Mutating a minibinder against a CRAL-TRIO domain-containing protein

The target, a CRAL-TRIO domain-containing protein from a viral metagenome: METICIKCTMDPTSHSFKKISEKDGVCTYYTKPINSKLYTDTDGILSHYDNALKQIGDKKWIWIFDSDGFDLKHAMEVKTGSGIAKLLTEKYADNLLEIKIINPTWHIRTMLTAVWPFLSQTTCDKIRILKDRYYSVLEFV

The starting binder, 83 residues long: MDLRELTRFIARVDERYYREEDRTGLEGRPEAERFALLDRVFDEVVRREGRRFSAAVLEVAGRGHRWAVRLDVRADEERRRAA

Computed backbone of the complex, before any changes:
Amino acid sequence: METICIKCTMDPTSHSFKKISEKDGVCTYYTKPINSKLYTDTDGILSHYDNALKQIGDKKWIWIFDSDGFDLKHAMEVKTGSGIAKLLTEKYADNLLEIKIINPTWHIRTMLTAVWPFLSQTTCDKIRILKDRYYSVLEFV
Amino acid sequence: MDLRELTRFIARVDERYYREEDRTGLEGRPEAERFALLDRVFDEVVRREGRRFSAAVLEVAGRGHRWAVRLDVRADEERRRAA
Repeated sequence: METICIKCTMDPTSHSFKKISEKDGVCTYYTKPINSKLYTDTDGILSHYDNALKQIGDKKWIWIFDSDGFDLKHAMEVKTGSGIAKLLTEKYADNLLEIKIINPTWHIRTMLTAVWPFLSQTTCDKIRILKDRYYSVLEFV
Repeated sequence: MDLRELTRFIARVDERYYREEDRTGLEGRPEAERFALLDRVFDEVVRREGRRFSAAVLEVAGRGHRWAVRLDVRADEERRRAA
């Protein structure tokens, strides 16, 4: 098994993209931008995503995007957001079942507006915002 | 389409929106009122400053904005049905 991300091996708070569950052939990944020290490290983030997702092969996956603490600085990192959107569109959206945006802040709409042109329609159809209550990562493990 | 130009336009709308939200005291109001304000701010920025941006950026930002709002409205409808 190849190392997914050297920076996150040294410091788990580097990029915040981590598999938290695997059940019945479905891998669940979790991101919380406020916990990411290197949120501006676009190339490292894209490499981390690519290495992680290529290792799950044909398995289905779900992405939990925890927006608690998500602010304008995160929303304006459009190189990172657009890069991830392009990576999904090109390589990993076919097995993606859902993106769950939990604990949204107002700034999530800014991010979605900015990344929209880089998403396929099928990926857009898989995005859901959950704002009925606060969600803990433990609910998705 | 120029990613930096898109980013600048979206930032401009957000900056104006936040200023207007503070001025009018809408922060604690129903989201429909906040989105109505955002729509007005979007139109005002296009009218006042749109000549500084390409038509492609304005169109993409407008469509992205409408998509983002639709996702939020769907989430609200789902929340109300679950209540």

The site was largely helical. It included the target's M76 and V78, a stretch from W106 to F118 rich in nonpolar side chains, and a strand, I127 to I129, followed by the charged K131 and D132. The binder met this surface mainly through its first and third helices. All structures and changes in binding described here were computed, and none was measured. Each candidate carried one mutation and was compared with the working design, the best up to that point.

The first candidate, L71S in the binder's third helix, sharply decreased predicted affinity. Leucine had rested against the target's I127 and I129, whereas serine only grazed I129, and the binder's W67 also lost contact with target L119. A small polar side chain probably left the hydrophobic strand poorly covered. The starting design was retained.

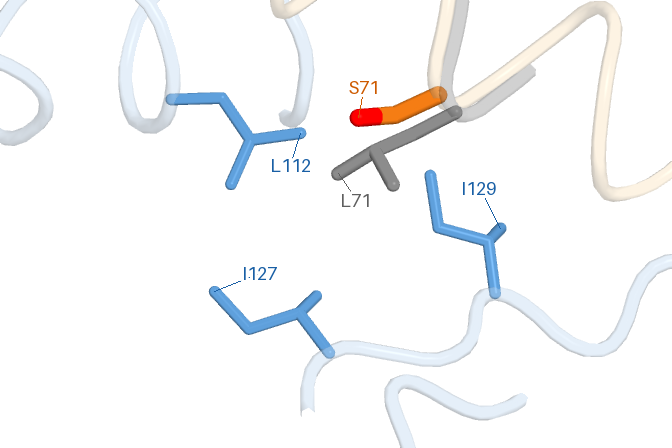
L71S beside target L112, I127 and I129, with the old side chain in gray, the new one in orange and target residues in blue. These views use one predicted model apiece and draw its polar contacts as dashes; the text counts only contacts that most of the models share.

With V60Q, earlier in the same helix, predicted affinity increased. Valine had touched target W116 and P117, while glutamine kept only P117. Elsewhere, binder R4 gained contacts with target M76 and V78, including a hydrogen bond to the M76 backbone, although binder D14 lost its salt bridge to target R109. The benefit may have come from a resettling of the first helix. This candidate became the working design.

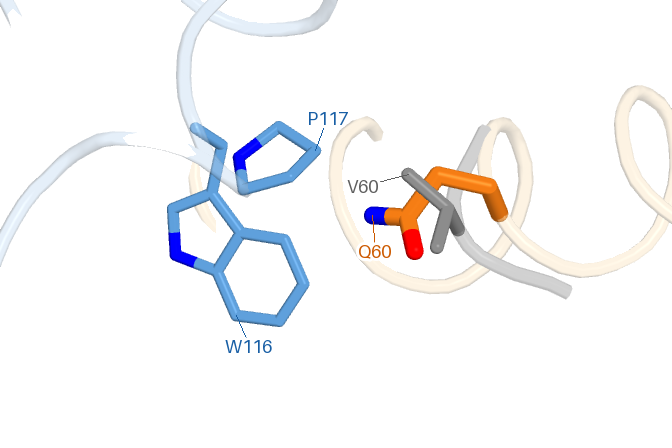
V60Q beside target W116 and P117.

G64L, also in the third helix, caused a large decrease in predicted affinity. Glycine had hardly reached the target, and leucine pressed against its T113, W116 and P117. However, binder Q60 lost target P117 and binder R63 lost target W116, suggesting that the added bulk displaced its neighbours.

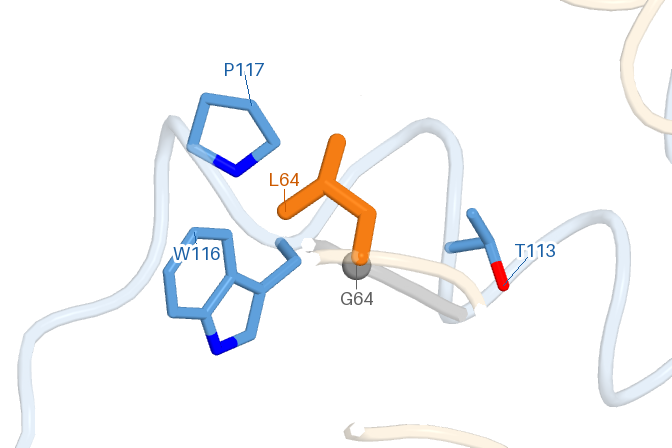
G64L with target T113, W116 and P117.

Predicted affinity fell steeply with A11L in the first helix. Alanine had lain at the fringe of target L72, W106 and T110. Leucine reached target M76, while binder R4 lost its hydrogen bond and packing there. The two binder side chains may have competed for the same surface.

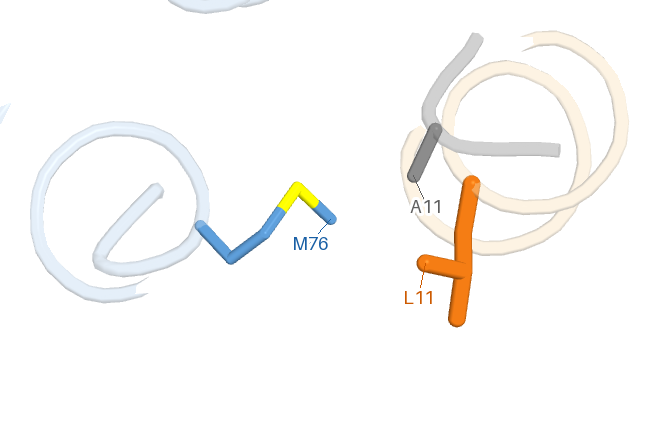
A11L near target M76, with the old binder laid onto the new pose.

D72Q in the third helix left predicted affinity about the same. Aspartate had formed salt bridges with target R109 and K131, and neutral glutamine simply lay against R109. Those bridges apparently offered little net advantage, as often happens when charged groups must give up water to pair.

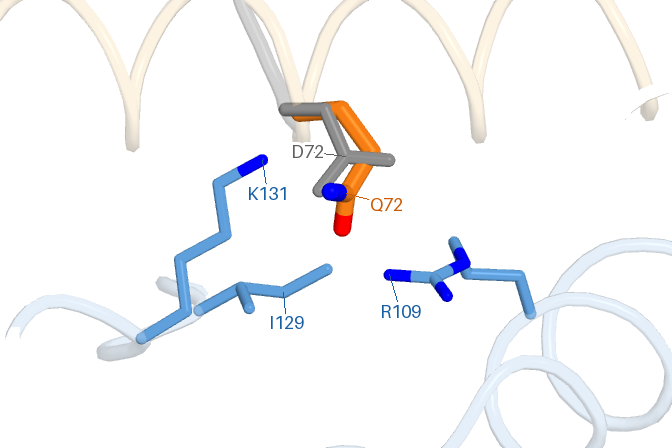
D72Q among target R109, I129 and K131.

Near the start of the first helix, L3M made no appreciable difference to predicted affinity. Methionine covered target V78 and F118 just as leucine had, so this patch seemed to accept either hydrophobic side chain. The working design kept leucine.

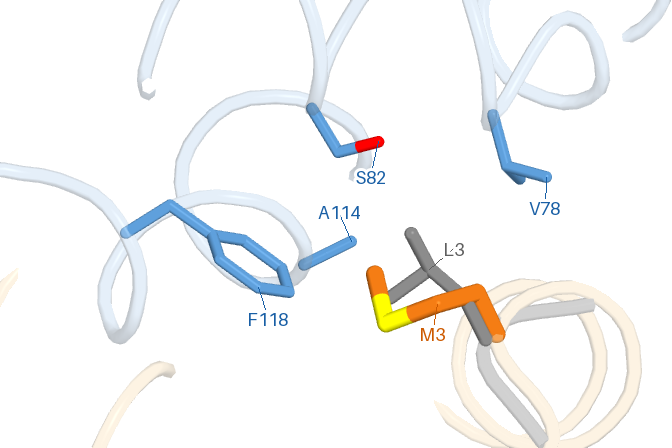
L3M with target V78, S82, A114 and F118.

The third-helix mutation A68W decreased predicted affinity. Alanine had only brushed target R109 and T113. Tryptophan leaned on R109, but binder W67 lost target L119 and binder T7 lost target A114. The large, rigid ring was probably difficult to accommodate between the two proteins.

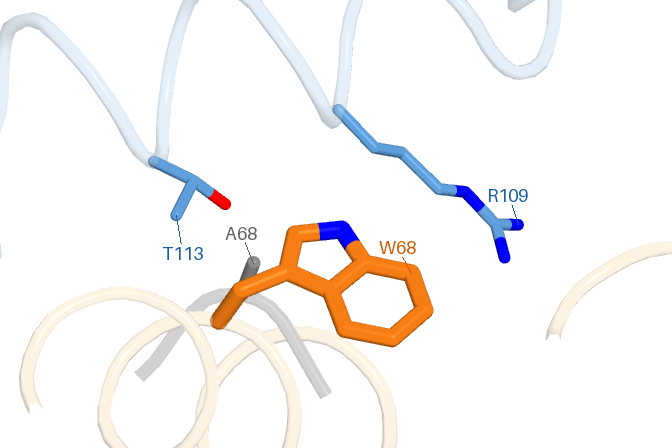
A68W beside target R109 and T113.

Predicted affinity held steady with A61R in the third helix. Alanine had made marginal contact with target T113, and arginine reached target P117 instead, while binder R4 slipped off target V78. The exchange brought no evident benefit and was not kept.

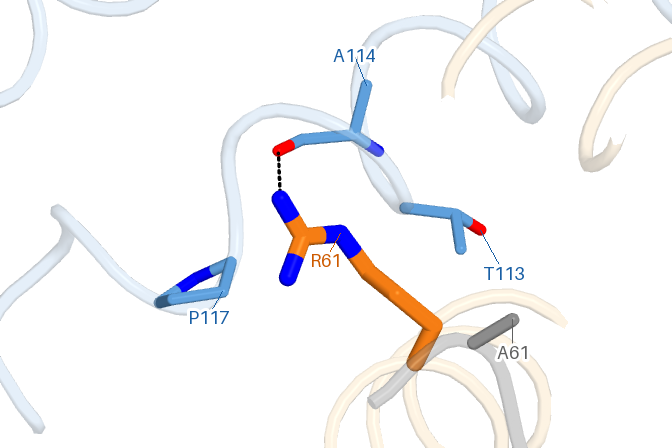
A61R near target T113, A114 and P117.

E78G, toward the end of the third helix, greatly decreased predicted affinity. Glutamate had formed a salt bridge with target R128, whereas glycine made no lasting contact. Far away, binder R4 also lost target M76 and V78. Either the missing charge or glycine's tendency to loosen helices could have been responsible.

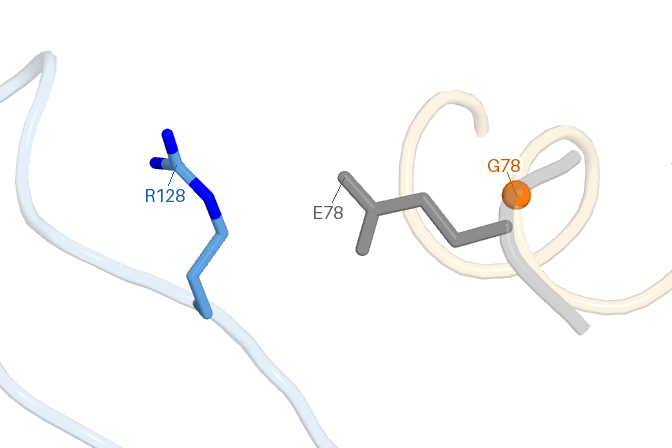
E78G opposite target R128.

At the next position, R79A increased predicted affinity. Both arginine and alanine touched target D132, while in the first helix binder R8 gained target M76 and binder R4 lost target V78. These contacts did not clearly explain the gain, though shedding a positive charge near target R128 and K131 may have helped. The mutation joined V60Q in the working design.

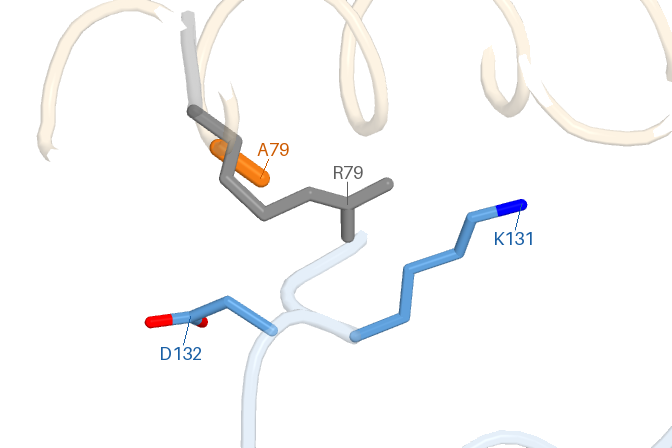
R79A beside target K131 and D132.

A68M left predicted affinity essentially unchanged. In this working design alanine touched target R109, and methionine extended to target L112 and I129 as well. Binder W67 lost target L119, as it had with A68W, so that loss alone was unlikely to explain tryptophan's penalty. A flexible chain perhaps fitted more easily than a ring. Alanine stayed.

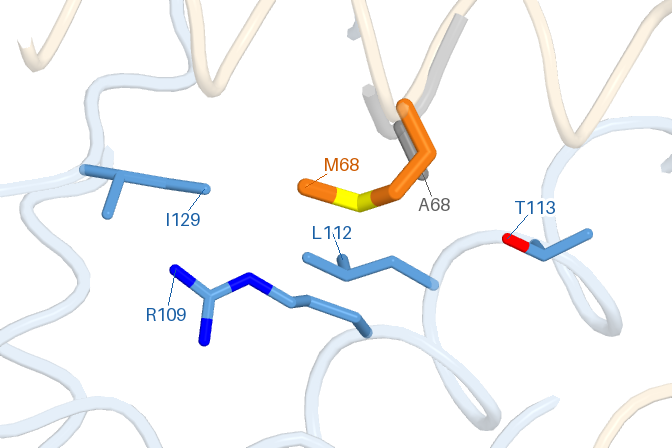
A68M among target R109, L112, T113 and I129.

A large decrease in predicted affinity followed A75L in the third helix. Alanine had sat against target I129 and K131, while leucine met R128 and I129. At the other end of the interface, binder R4 lost target M76 and binder T7 lost target A114. Extra bulk against the strand may have tilted the whole binder.

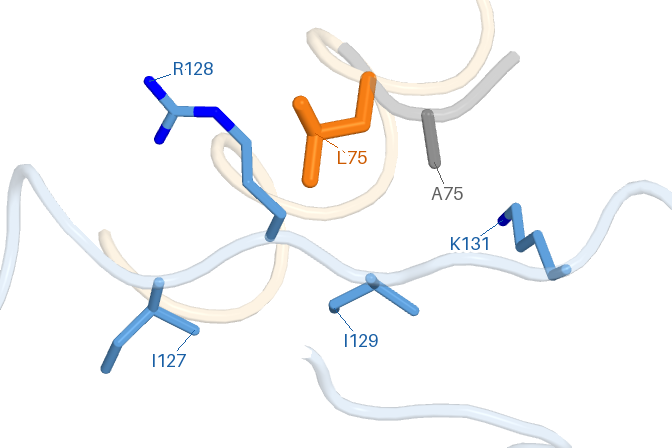
A75L with target I127, R128, I129 and K131.

In the second helix, R34W had little effect on predicted affinity. It removed a positive charge close to target K131, which tryptophan scarcely reached. However, the binder's E27 and D76 lost their salt bridges to that lysine, possibly cancelling any relief from repulsion.

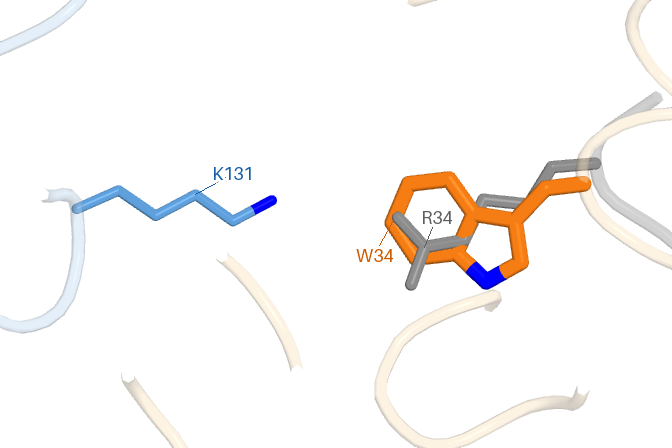
R34W near target K131.

Predicted affinity was similarly unmoved by R74K in the third helix. Arginine had lain against target R128 despite their like charges, and lysine made no persistent contact. Lost packing and reduced repulsion may have balanced, or both may have mattered little.

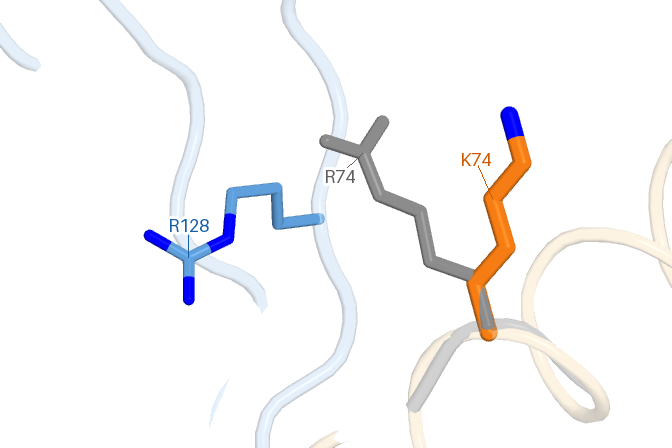
R74K opposite target R128.

The D72F candidate roughly matched the working design in predicted affinity. Phenylalanine gave up the salt bridges to target R109 and K131 and settled against target P104, I108, R109 and I129. Nonpolar contact seemed able to stand in for charge pairing here, without improving on it.

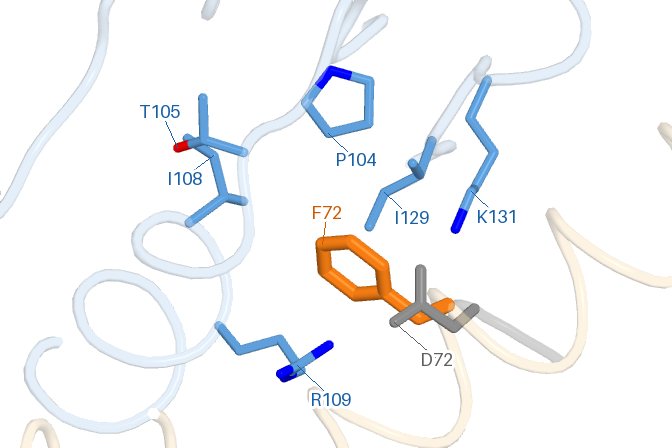
D72F among target P104, I108, R109, I129 and K131.

L71I produced a steep decrease in predicted affinity. Isoleucine kept target I129 but exchanged I127 for L112, and binder R4 lost its hold on target M76. Taken with L71S, this suggested that hydrophobicity alone was insufficient. Both replacements lost I127, which leucine, branching farther from the backbone than isoleucine, seemed better shaped to reach.

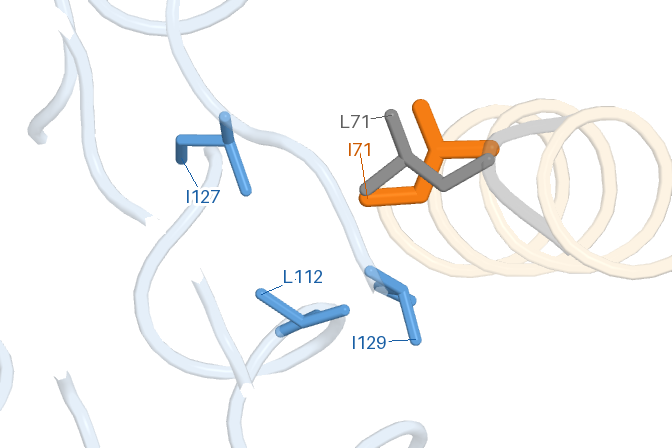
L71I beside target L112, I127 and I129.

Predicted affinity decreased with T7Y in the first helix. Tyrosine touched the same target residues as threonine, M76, V78 and A114, but binder L3, a turn away, lost target F118. The ring may have held this end of the helix off the surface.

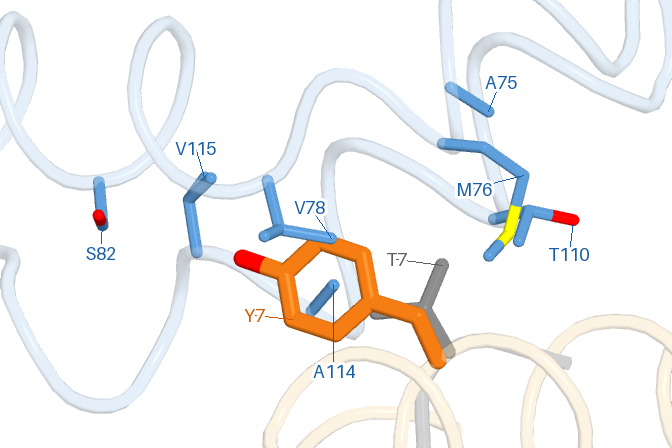
T7Y with target M76, V78, A114 and their neighbours.

D72N brought no real change in predicted affinity. Asparagine replaced the salt bridges to target R109 and K131 with hydrogen bonds to the same residues. As with glutamine and phenylalanine, the result implied that a negative charge was dispensable at this position.

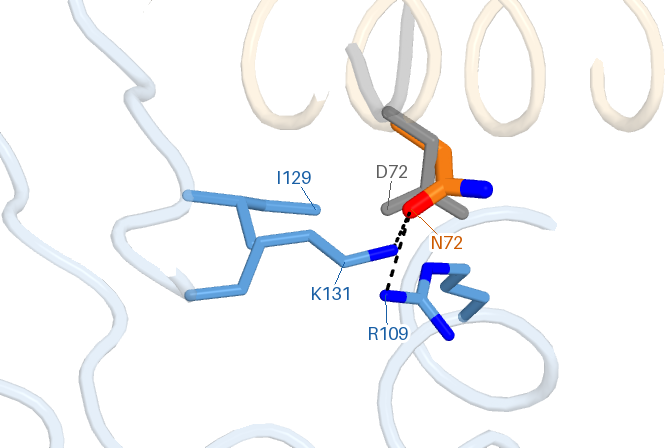
D72N among target R109, I129 and K131.

With E15L in the first helix, predicted affinity stayed about level. Glutamate and leucine both rested against target W106, while binder R4 regained target V78 and binder R8 lost target M76. The carbon portion of glutamate may already have supplied the useful contact with the ring, and the mutation was not kept.

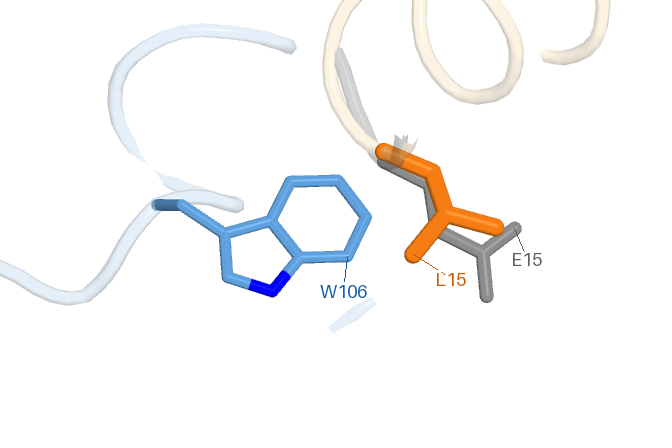
E15L beside target W106.

The best design overall carried V60Q and R79A. Its predicted affinity was far higher than that of the starting design, and its interface was modelled with confidence.

Its sequence: MDLRELTRFIARVDERYYREEDRTGLEGRPEAERFALLDRVFDEVVRREGRRFSAAVLEQAGRGHRWAVRLDVRADEEARRAA

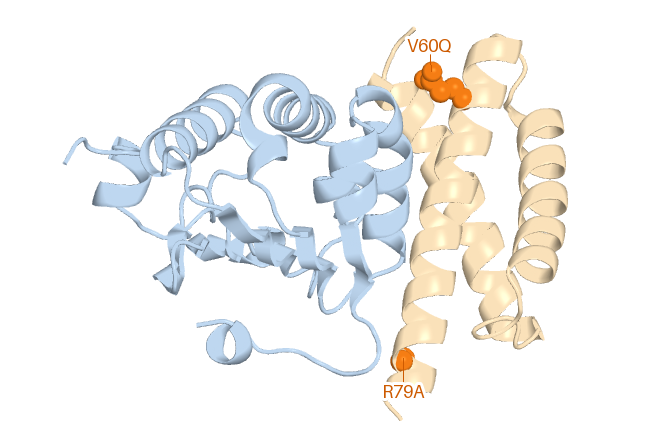
The final complex, with the target in pale blue, the binder in pale orange and the side chains changed by V60Q and R79A as orange spheres.

The predictions favored a binder whose third helix laid well-fitted hydrophobic side chains along the site. Binder W67, which was never varied, spanned target L112, W116, L119, C124 and I127, and leucine at binder position 71 covered target I127 and I129. Around this core they favored glutamine over valine at 60, alanine over arginine at 79, and keeping the glutamate at 78 opposite target R128. In the first helix, leucine or methionine at 3 and a compact threonine at 7 suited the surface around target V78. The hydrogen bond from binder R4 to the backbone of target M76 seemed worth preserving, since it vanished in several of the poorest candidates, though it was never tested alone.

The main thing to avoid, by these predictions, was bulk where the binder had small residues: leucine at 11, 64 or 75, tyrosine at 7 and tryptophan at 68. Binder position 72 accepted acidic, amide and aromatic side chains, and 15, 34, 61 and 74 each tolerated the replacement tried. A close fit that preserved neighbouring contacts appeared to matter more than reaching additional target residues.